# Nanobody mutations against a Cuniculiplasma tetraphosphatase

The target is bis(5'-nucleosyl)-tetraphosphatase [asymmetrical] from Cuniculiplasma.

Target sequence: MVHESSSGIVIFRRMNEIQFLFLMKKDGNLDFPKGHIEKGENKTDAALRETLEETGIECKIIPGFEEKTDYYFYYDKNNIHKDLTLFLGEVEKNVKVKTSDEHEAYVWLNYDESLKFLKFDNQKNIITKAYNFIKEKLYVENN

Starting nanobody, numbered sequentially along the chain: DVQLVESGGGLVQPGGSLRLSCAASESILSRYNMAWYRQGPGEQRELVAVIYTDGSAIYADSVKGRFTISRDNAKNMVYLLMSNLRPEDTAVYYCNRNKEKPWGQGTQVTVSS

Predicted structure:
């Protein structure tokens, strides 16, 4: 069994509606900004570093949101257990995104679009939890 | 090798419309997601729209509601219908397979009065 740990940030902005940032892989699949936690690095430092490297964004992690997911796959005759921790970050609506060479593009999607175009159920679950957290903790105060 | 050739660009007034075409040299477009990109003066190339093999589409924020990507696999064509054009849409537009480089020559769209 091989264990891999990654962290990243669910990035959102407030337009007429909440929009989430996704990075597009070369196969067209969408993913969060994330990457491997390096030796001696904690989860939040890794998430901030990978977000900056992959998107050019410097953002602050919003306290109170930390979602974990894991999955197993088989590769090169090894069972691999990956765990992923995602934090939440808000950015200005006019933020500039600069993708690394590893990603084909970036897109901003609202909640319904996120559910439609994300391929994997664990990604959809994370977006639902982030959306609910934002609506319950961050938006309700603006009645 | 599959060649992708962009066409349909030109000079148009703000609020106008254009349809861009992307022709493939072989009948392989149905196997790939297809995309339009653009590059404005002094800017990085950016995604405009992607059409997936199942016909669904994603659009860049700046063009949502104004542009429509479509494909005709029988004719080996991908299209970009651009409506309500703005000066900031001025760019060279490129068609590409979502996995493929190099880029073609593109087609120039200029939105000016």
């Amino acid at each position: 069994m091989v264990h891999e740990s990654s962290s990243g940030i669910v990035i959102f902005r407030r337009m007429n509606e909440i929009q989430f940032l996704f990075l597009m892989k070369k196969d067209g699949n969408l993913d969060f900004p994330k990457g491997h936690i390096e030796k001696g690095e904690n989860k939040t430092d890794a998430a901030l570093r990978e977000t900056l490297e992959e998107t050019g964004i410097e953002c602050k992690i919003i306290p109170g949101f930390e979602e974990k997911t894991d999955y197993y796959f088989y590769y090169d005759k090894n069972n691999i257990h990956k765990d992923l921790t995602l934090f939440l970050g808000e950015v200005e609506k006019n933020v500039k995104v600069k993708t690394s060479d590893e990603h084909e593009a970036y897109v901003w999607l609202n909640y319904d679009e996120s559910l439609k175009f994300l391929k994997f159920d664990n990604q959809k679950n994370i977006i639902t939890k982030a959306y609910n957290f934002i609506k319950e903790k961050l938006y309700v105060e603006n009645n | 090798d599959v060649q992708l050739v962009e066409s349909g660009g030109g000079l148009v007034q703000p609020g106008g419309s254009l349809r861009l075409s992307c022709a493939a040299s072989e009948s392989i477009l149905s196997r790939y997601n297809m995309a339009w990109y653009r590059q404005g003066p002094g800017e990085q190339r950016e995604l405009v729209a992607v059409i997936y093999t199942d016909g669904s589409a994603i659009y860049a924020d700046s063009v949502k509601g104004r542009f429509t990507i479509s494909r005709d696999n029988a004719k080996n064509m991908v299209y970009l219908l651009m409506s309500n054009l703005r000066p900031e849409d001025t760019a060279v537009y490129y068609c590409n397979r979502n996995k493929e480089k190099p880029w073609g020559q593109g087609t120039q769209v200029t939105v000016s009065s």

Nothing here is measured in a lab: every structure and every effect on binding is a computed prediction.

## Position 98 in CDR3

What happens when the binder's CDR3 takes on a negative charge through N98D?

Result: The mutant is predicted to bind more weakly than the starting design. N98 only grazes the target's K26, D27, G28 and E104, and with aspartate there the binder has no reliably modelled placement. Two of those neighbours are acidic, so charge repulsion is a possible cause.

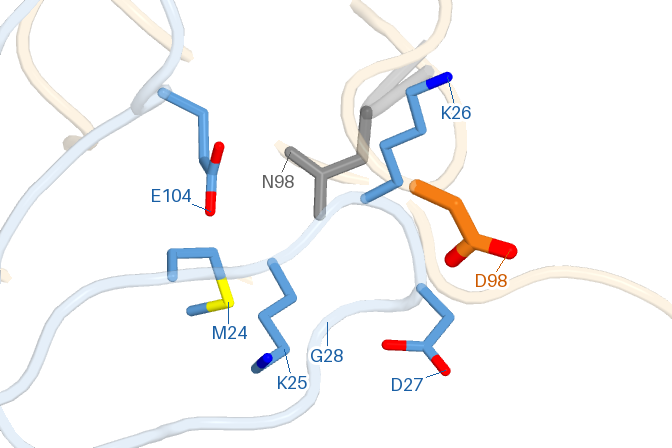
N98D is shown near target K26, D27, G28 and E104, with the old side chain gray, the new one orange and target residues blue. Only one of the repeated predictions is pictured each time, with dashes for its possible hydrogen bonds; the text counts only contacts that most of the models share.

How does the opposite charge fare at the same position, with N98R?

Result: Predicted affinity falls here too. Arginine could in principle pair with target D27 or E104, but the light contacts of N98 give way to an uncertain docking. Since both charges lose, repulsion alone cannot be the explanation, and the site may prefer a small, neutral side chain.

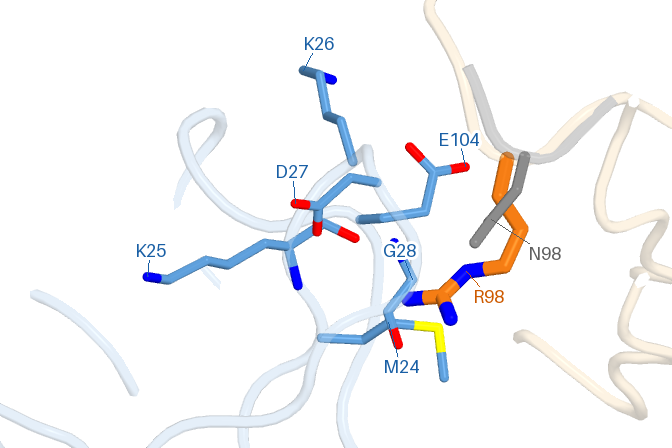
N98R, superimposed on the earlier pose, is shown with target K26, D27, G28 and E104.

## CDR2 and target F117

What does S56V, a swap of serine for a branched hydrophobic residue in CDR2, do to binding?

Result: It brings a large predicted loss. The binder's S56 rests against target F117, and valine might seem a natural partner for that aromatic ring, yet the mutant yields no dependable complex. Valine branches right beside the backbone, which may crowd the site or strain the loop.

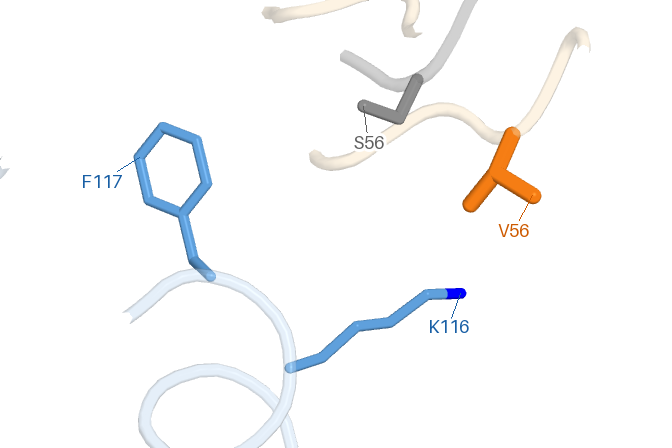
S56V is shown beside target K116 and F117.

What is the effect of a larger side chain two residues along, with I58W?

Result: The mutation is predicted to impair binding. The binder's I58 sits against V107 and F117, a hydrophobic patch on the target. Tryptophan is also hydrophobic, but its rigid double ring may be too bulky for the space, and the mutant's position on the target cannot be settled.

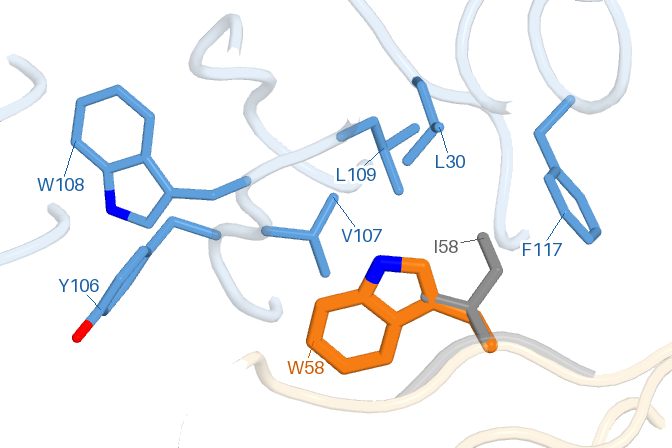
I58W, overlaid on the earlier pose, is shown with target L30, V107, L109 and F117.

What follows when Y52G removes a side chain from CDR2 altogether?

Result: Predicted affinity drops sharply. The binder's Y52 does two jobs, forming a hydrogen bond to the backbone of target G28 and lying against G28 and F117. Glycine offers neither a ring nor a hydroxyl, and no convincing pose remains, which suggests that the tyrosine anchors this loop.

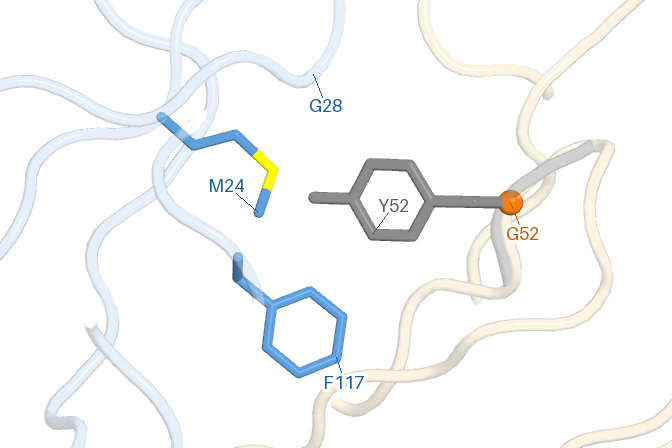
Y52G, placed on the earlier pose, is shown with target M24, G28 and F117.

How does the binder respond to a long, positively charged residue at position 56, with S56K?

Result: The mutant is predicted to bind more tightly and becomes the best design so far. Lysine touches target F117 just as serine does, so no new partner accounts for the gain. Its unbranched chain may cover more of the ring while leaving the charged tip in water, a fit that valine cannot offer.

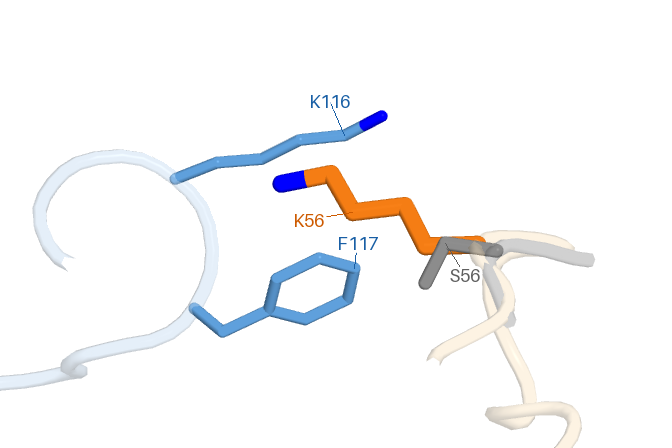
S56K is shown next to target K116 and F117.

## The target surface around G28 and E104

With K56 carried forward, what does an aromatic ring in CDR3 do, through N98Y?

Result: It is predicted to be strongly deleterious. The faint contacts of N98 with target K26, D27, G28 and E104 are replaced by no trustworthy arrangement. Acidic, basic and aromatic substitutes have now all lost, consistent with a confined site that needs asparagine's modest size and lack of charge.

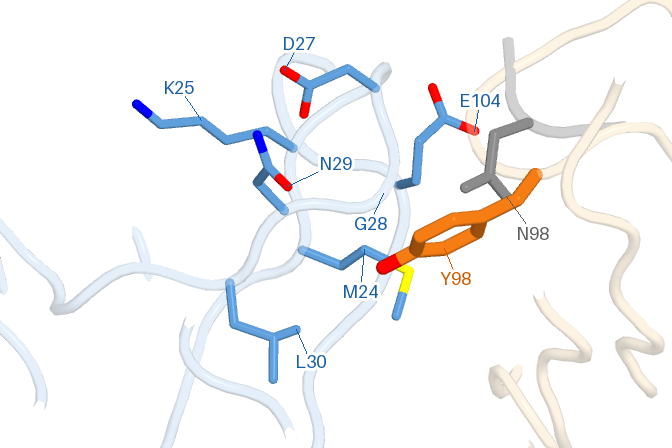
N98Y, superimposed on the earlier pose, is shown with target M24, D27, G28 and E104.

What comes of shortening the next CDR3 residue with K99S?

Result: The mutant is predicted to bind much more weakly. In the best design so far, K99 only brushes target E104, and serine makes no consistent contact at all. So light a touch does not readily explain so large a loss, though lysine's length or its attraction to the acidic E104 may matter.

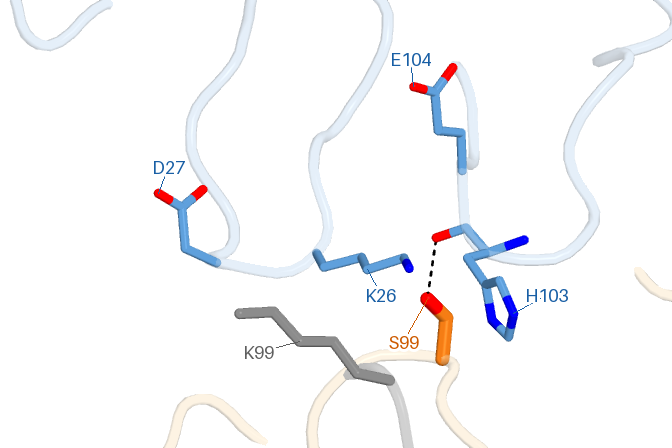
K99S is shown near target K26, D27, H103 and E104.

What happens when Y52N puts a small polar amide in CDR2?

Result: A large loss is predicted. Here the binder's Y52 lies against target G28 and hydrogen bonds to its backbone, whereas the asparagine mutant has no well-defined binding mode. Asparagine can form hydrogen bonds, but it probably lacks the reach and the flat surface that tyrosine brings.

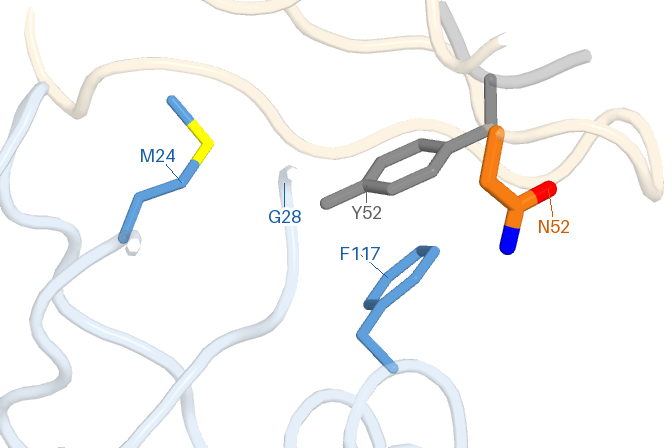
Y52N is shown with target M24, G28 and F117.

What is the effect of K101G, near the end of the binder's CDR3?

Result: Predicted affinity rises, and the best design so far now carries S56K+K101G. Neither lysine nor glycine keeps a steady contact with the target, and the differences appear elsewhere. The binder's framework residue Y37 now touches target E104 and hydrogen bonds to it, and its K56 gains a hydrogen bond to the backbone of target K116. A hydrogen bond from binder D61 to target Q19 disappears. The effect is probably indirect, with glycine's flexibility letting CDR3 and the surrounding surface settle more closely.

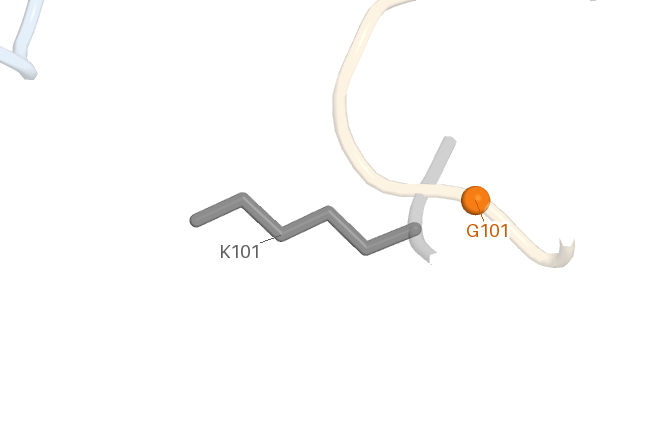
K101G is shown alone, as no target residue is close enough to draw.

What does trimming one carbon from an acidic CDR3 residue do, with E100D?

Result: The mutation is predicted to be neutral and is not kept. The binder's E100 both leans on target K26 and forms a salt bridge with it. Aspartate retains the salt bridge but gives up the packing, and binder I58 also loses touch with target L30. The charge pair seems to matter more than side chain length.

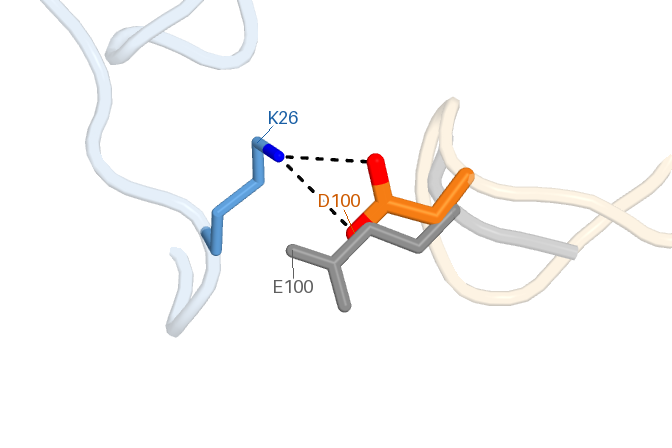
E100D is shown beside target K26.

How does a second glycine in CDR3 fare, introduced by K99G?

Result: It is predicted to impair binding severely. In the best design so far, K99 is well engaged: it hydrogen bonds to the backbone of target H103, rests on E104, and uses its own backbone for a hydrogen bond to E104. Glycine could in principle keep that last bond, but the mutant cannot be placed with confidence. Losing the side chain probably removes a tether for the loop.

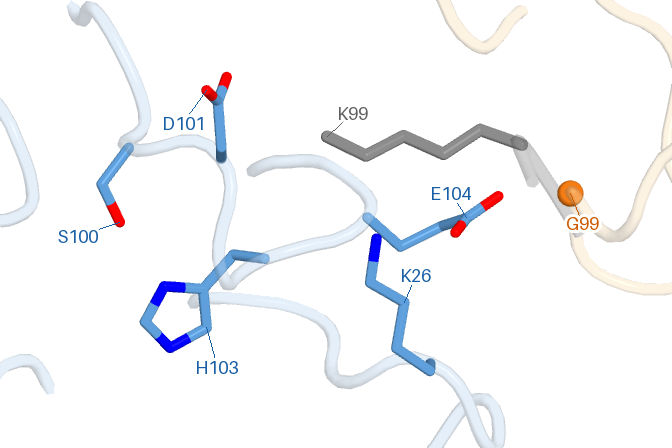
K99G, overlaid on the earlier pose, is shown with target K26, H103 and E104.

## Side chains facing the target's K116, E104 and F117

What changes when one basic residue replaces another in CDR2, with K56R?

Result: Predicted affinity stays about level, and lysine remains in place. Arginine reproduces the hydrogen bond to the backbone of target K116 and the packing against K116 and F117, although binder I58 slips away from target L30. Both side chains have a slender stem ending in a hydrogen bond donor, which appears to be what this position needs.

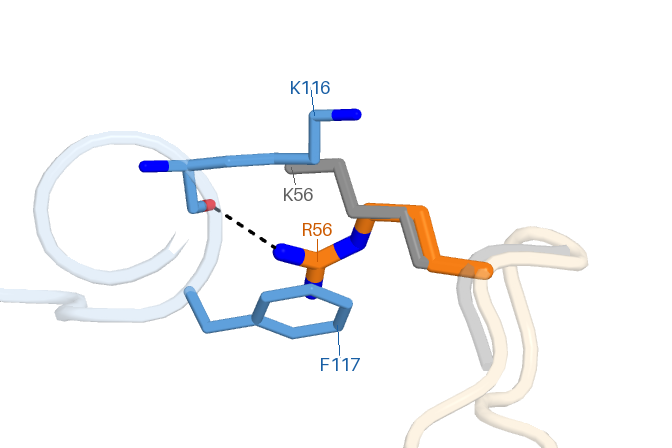
K56R is shown next to target K116 and F117.

What does a hydrophobic residue at CDR3 position 99 bring, with K99I?

Result: It brings a steep predicted loss. Isoleucine has carbon surface for packing against target E104, but no side chain donor to replace lysine's hydrogen bond to the H103 backbone, and the modelled docking becomes unreliable. Serine, glycine and isoleucine all lack both lysine's reach and its charge, so either or both may be needed.

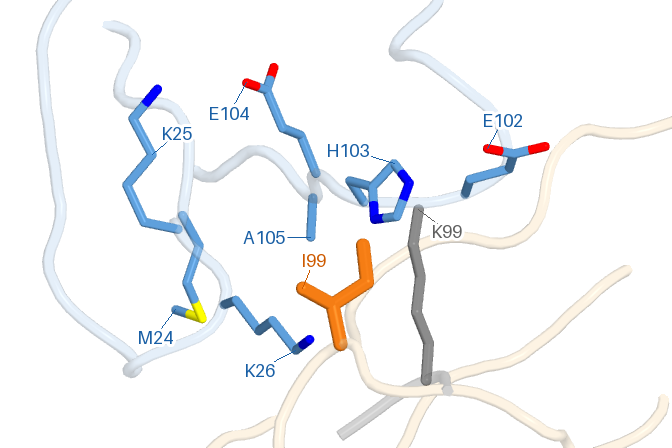
K99I is shown with target K26, H103, E104 and A105.

What happens when I58L moves the branch point of a hydrophobic CDR2 side chain?

Result: The mutation is predicted to be beneficial and joins S56K+K101G in the best design so far. By this stage the binder's I58 touches target M24, L30, V107, L109 and F117, while leucine touches only L30 and F117. The shorter set of partners does not explain the gain. Leucine's shape may sit more comfortably in a space that seems too small for tryptophan.

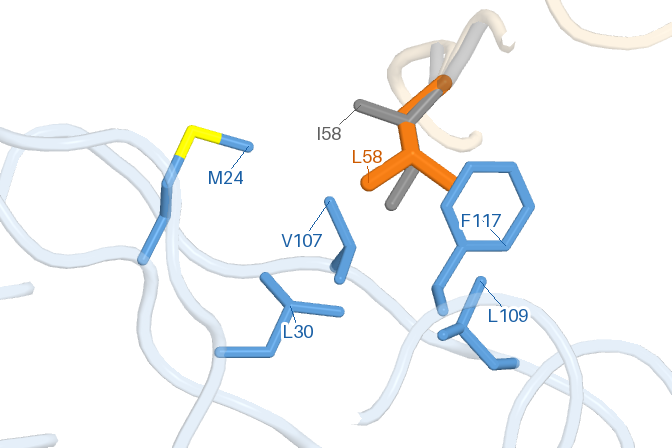
I58L is shown among target M24, L30, V107, L109 and F117.

How does an acidic residue perform at CDR2 position 52, with Y52D?

Result: The mutant is predicted to bind far more weakly. Tyrosine's hydrogen bond to the target G28 backbone and its packing on G28 and F117 give way to no credible pose. Aspartate is short, and burying its charge beside a phenylalanine would probably be costly.

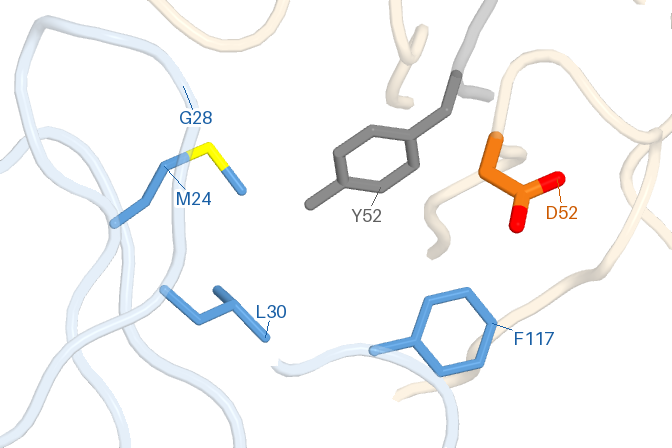
Y52D is shown with target M24, G28, L30 and F117.

What if position 52 keeps a hydroxyl on a much smaller side chain, with Y52S?

Result: Predicted affinity falls steeply. The binder adopts a different pose, in which S52 touches target A105 instead of G28 and F117. A hydroxyl alone does not appear to be enough. All four replacements remove the aromatic ring, which probably supplies the packing and holds the hydroxyl within reach of the G28 backbone.

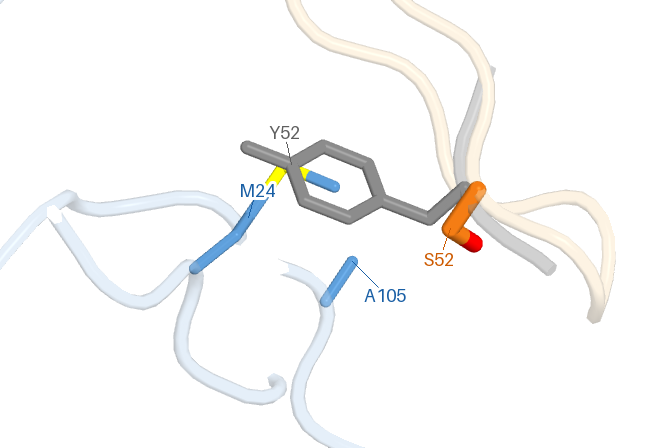
Y52S is shown with target M24 and A105, the earlier binder overlaid on the mutant's pose.

## The complete interface

Which design comes out best overall?

It is S56K+I58L+K101G, which is predicted to bind much more tightly than the starting nanobody. Confidence in its modelled interface is moderate.

Final sequence: DVQLVESGGGLVQPGGSLRLSCAASESILSRYNMAWYRQGPGEQRELVAVIYTDGKALYADSVKGRFTISRDNAKNMVYLLMSNLRPEDTAVYYCNRNKEGPWGQGTQVTVSS

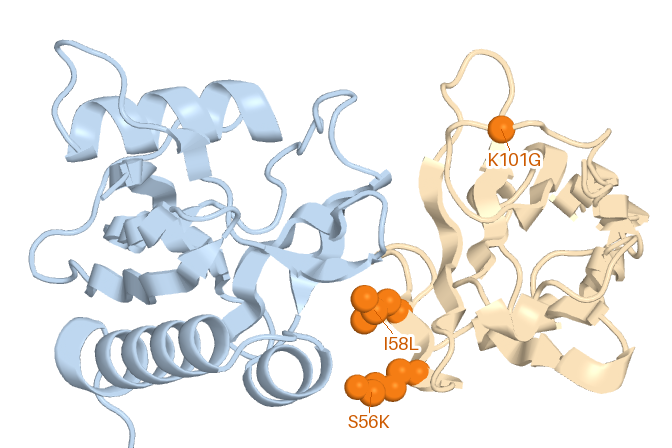
The final complex is shown with the target pale blue, the binder pale orange and the side chains that differ from the start as orange spheres.

What does this target want from a binder?

The predictions favor a CDR2 that gathers around target F117. That means tyrosine at binder position 52 to reach the G28 backbone, lysine or arginine at 56 to reach the K116 backbone, and leucine at 58 against L30 and F117. In CDR3 they favor asparagine at 98, lysine at 99 for target H103 and E104, an acidic residue at 100 for target K26, and glycine over lysine at 101.

Other modelled contacts complete the interface, though no mutation tests them. Binder N33 hydrogen bonds to the target's D27 backbone and binder Y37 to its E104, while binder L47 and V50 cover its M24. The binder's D61 and K64 form salt bridges with target R13 and E113, respectively.

The predictions argue against small replacements for Y52, valine at 56, tryptophan at 58, charge or bulk at 98, and short or hydrophobic residues at 99. They also show that a residue with little or no direct contact can still shift predicted binding in either direction.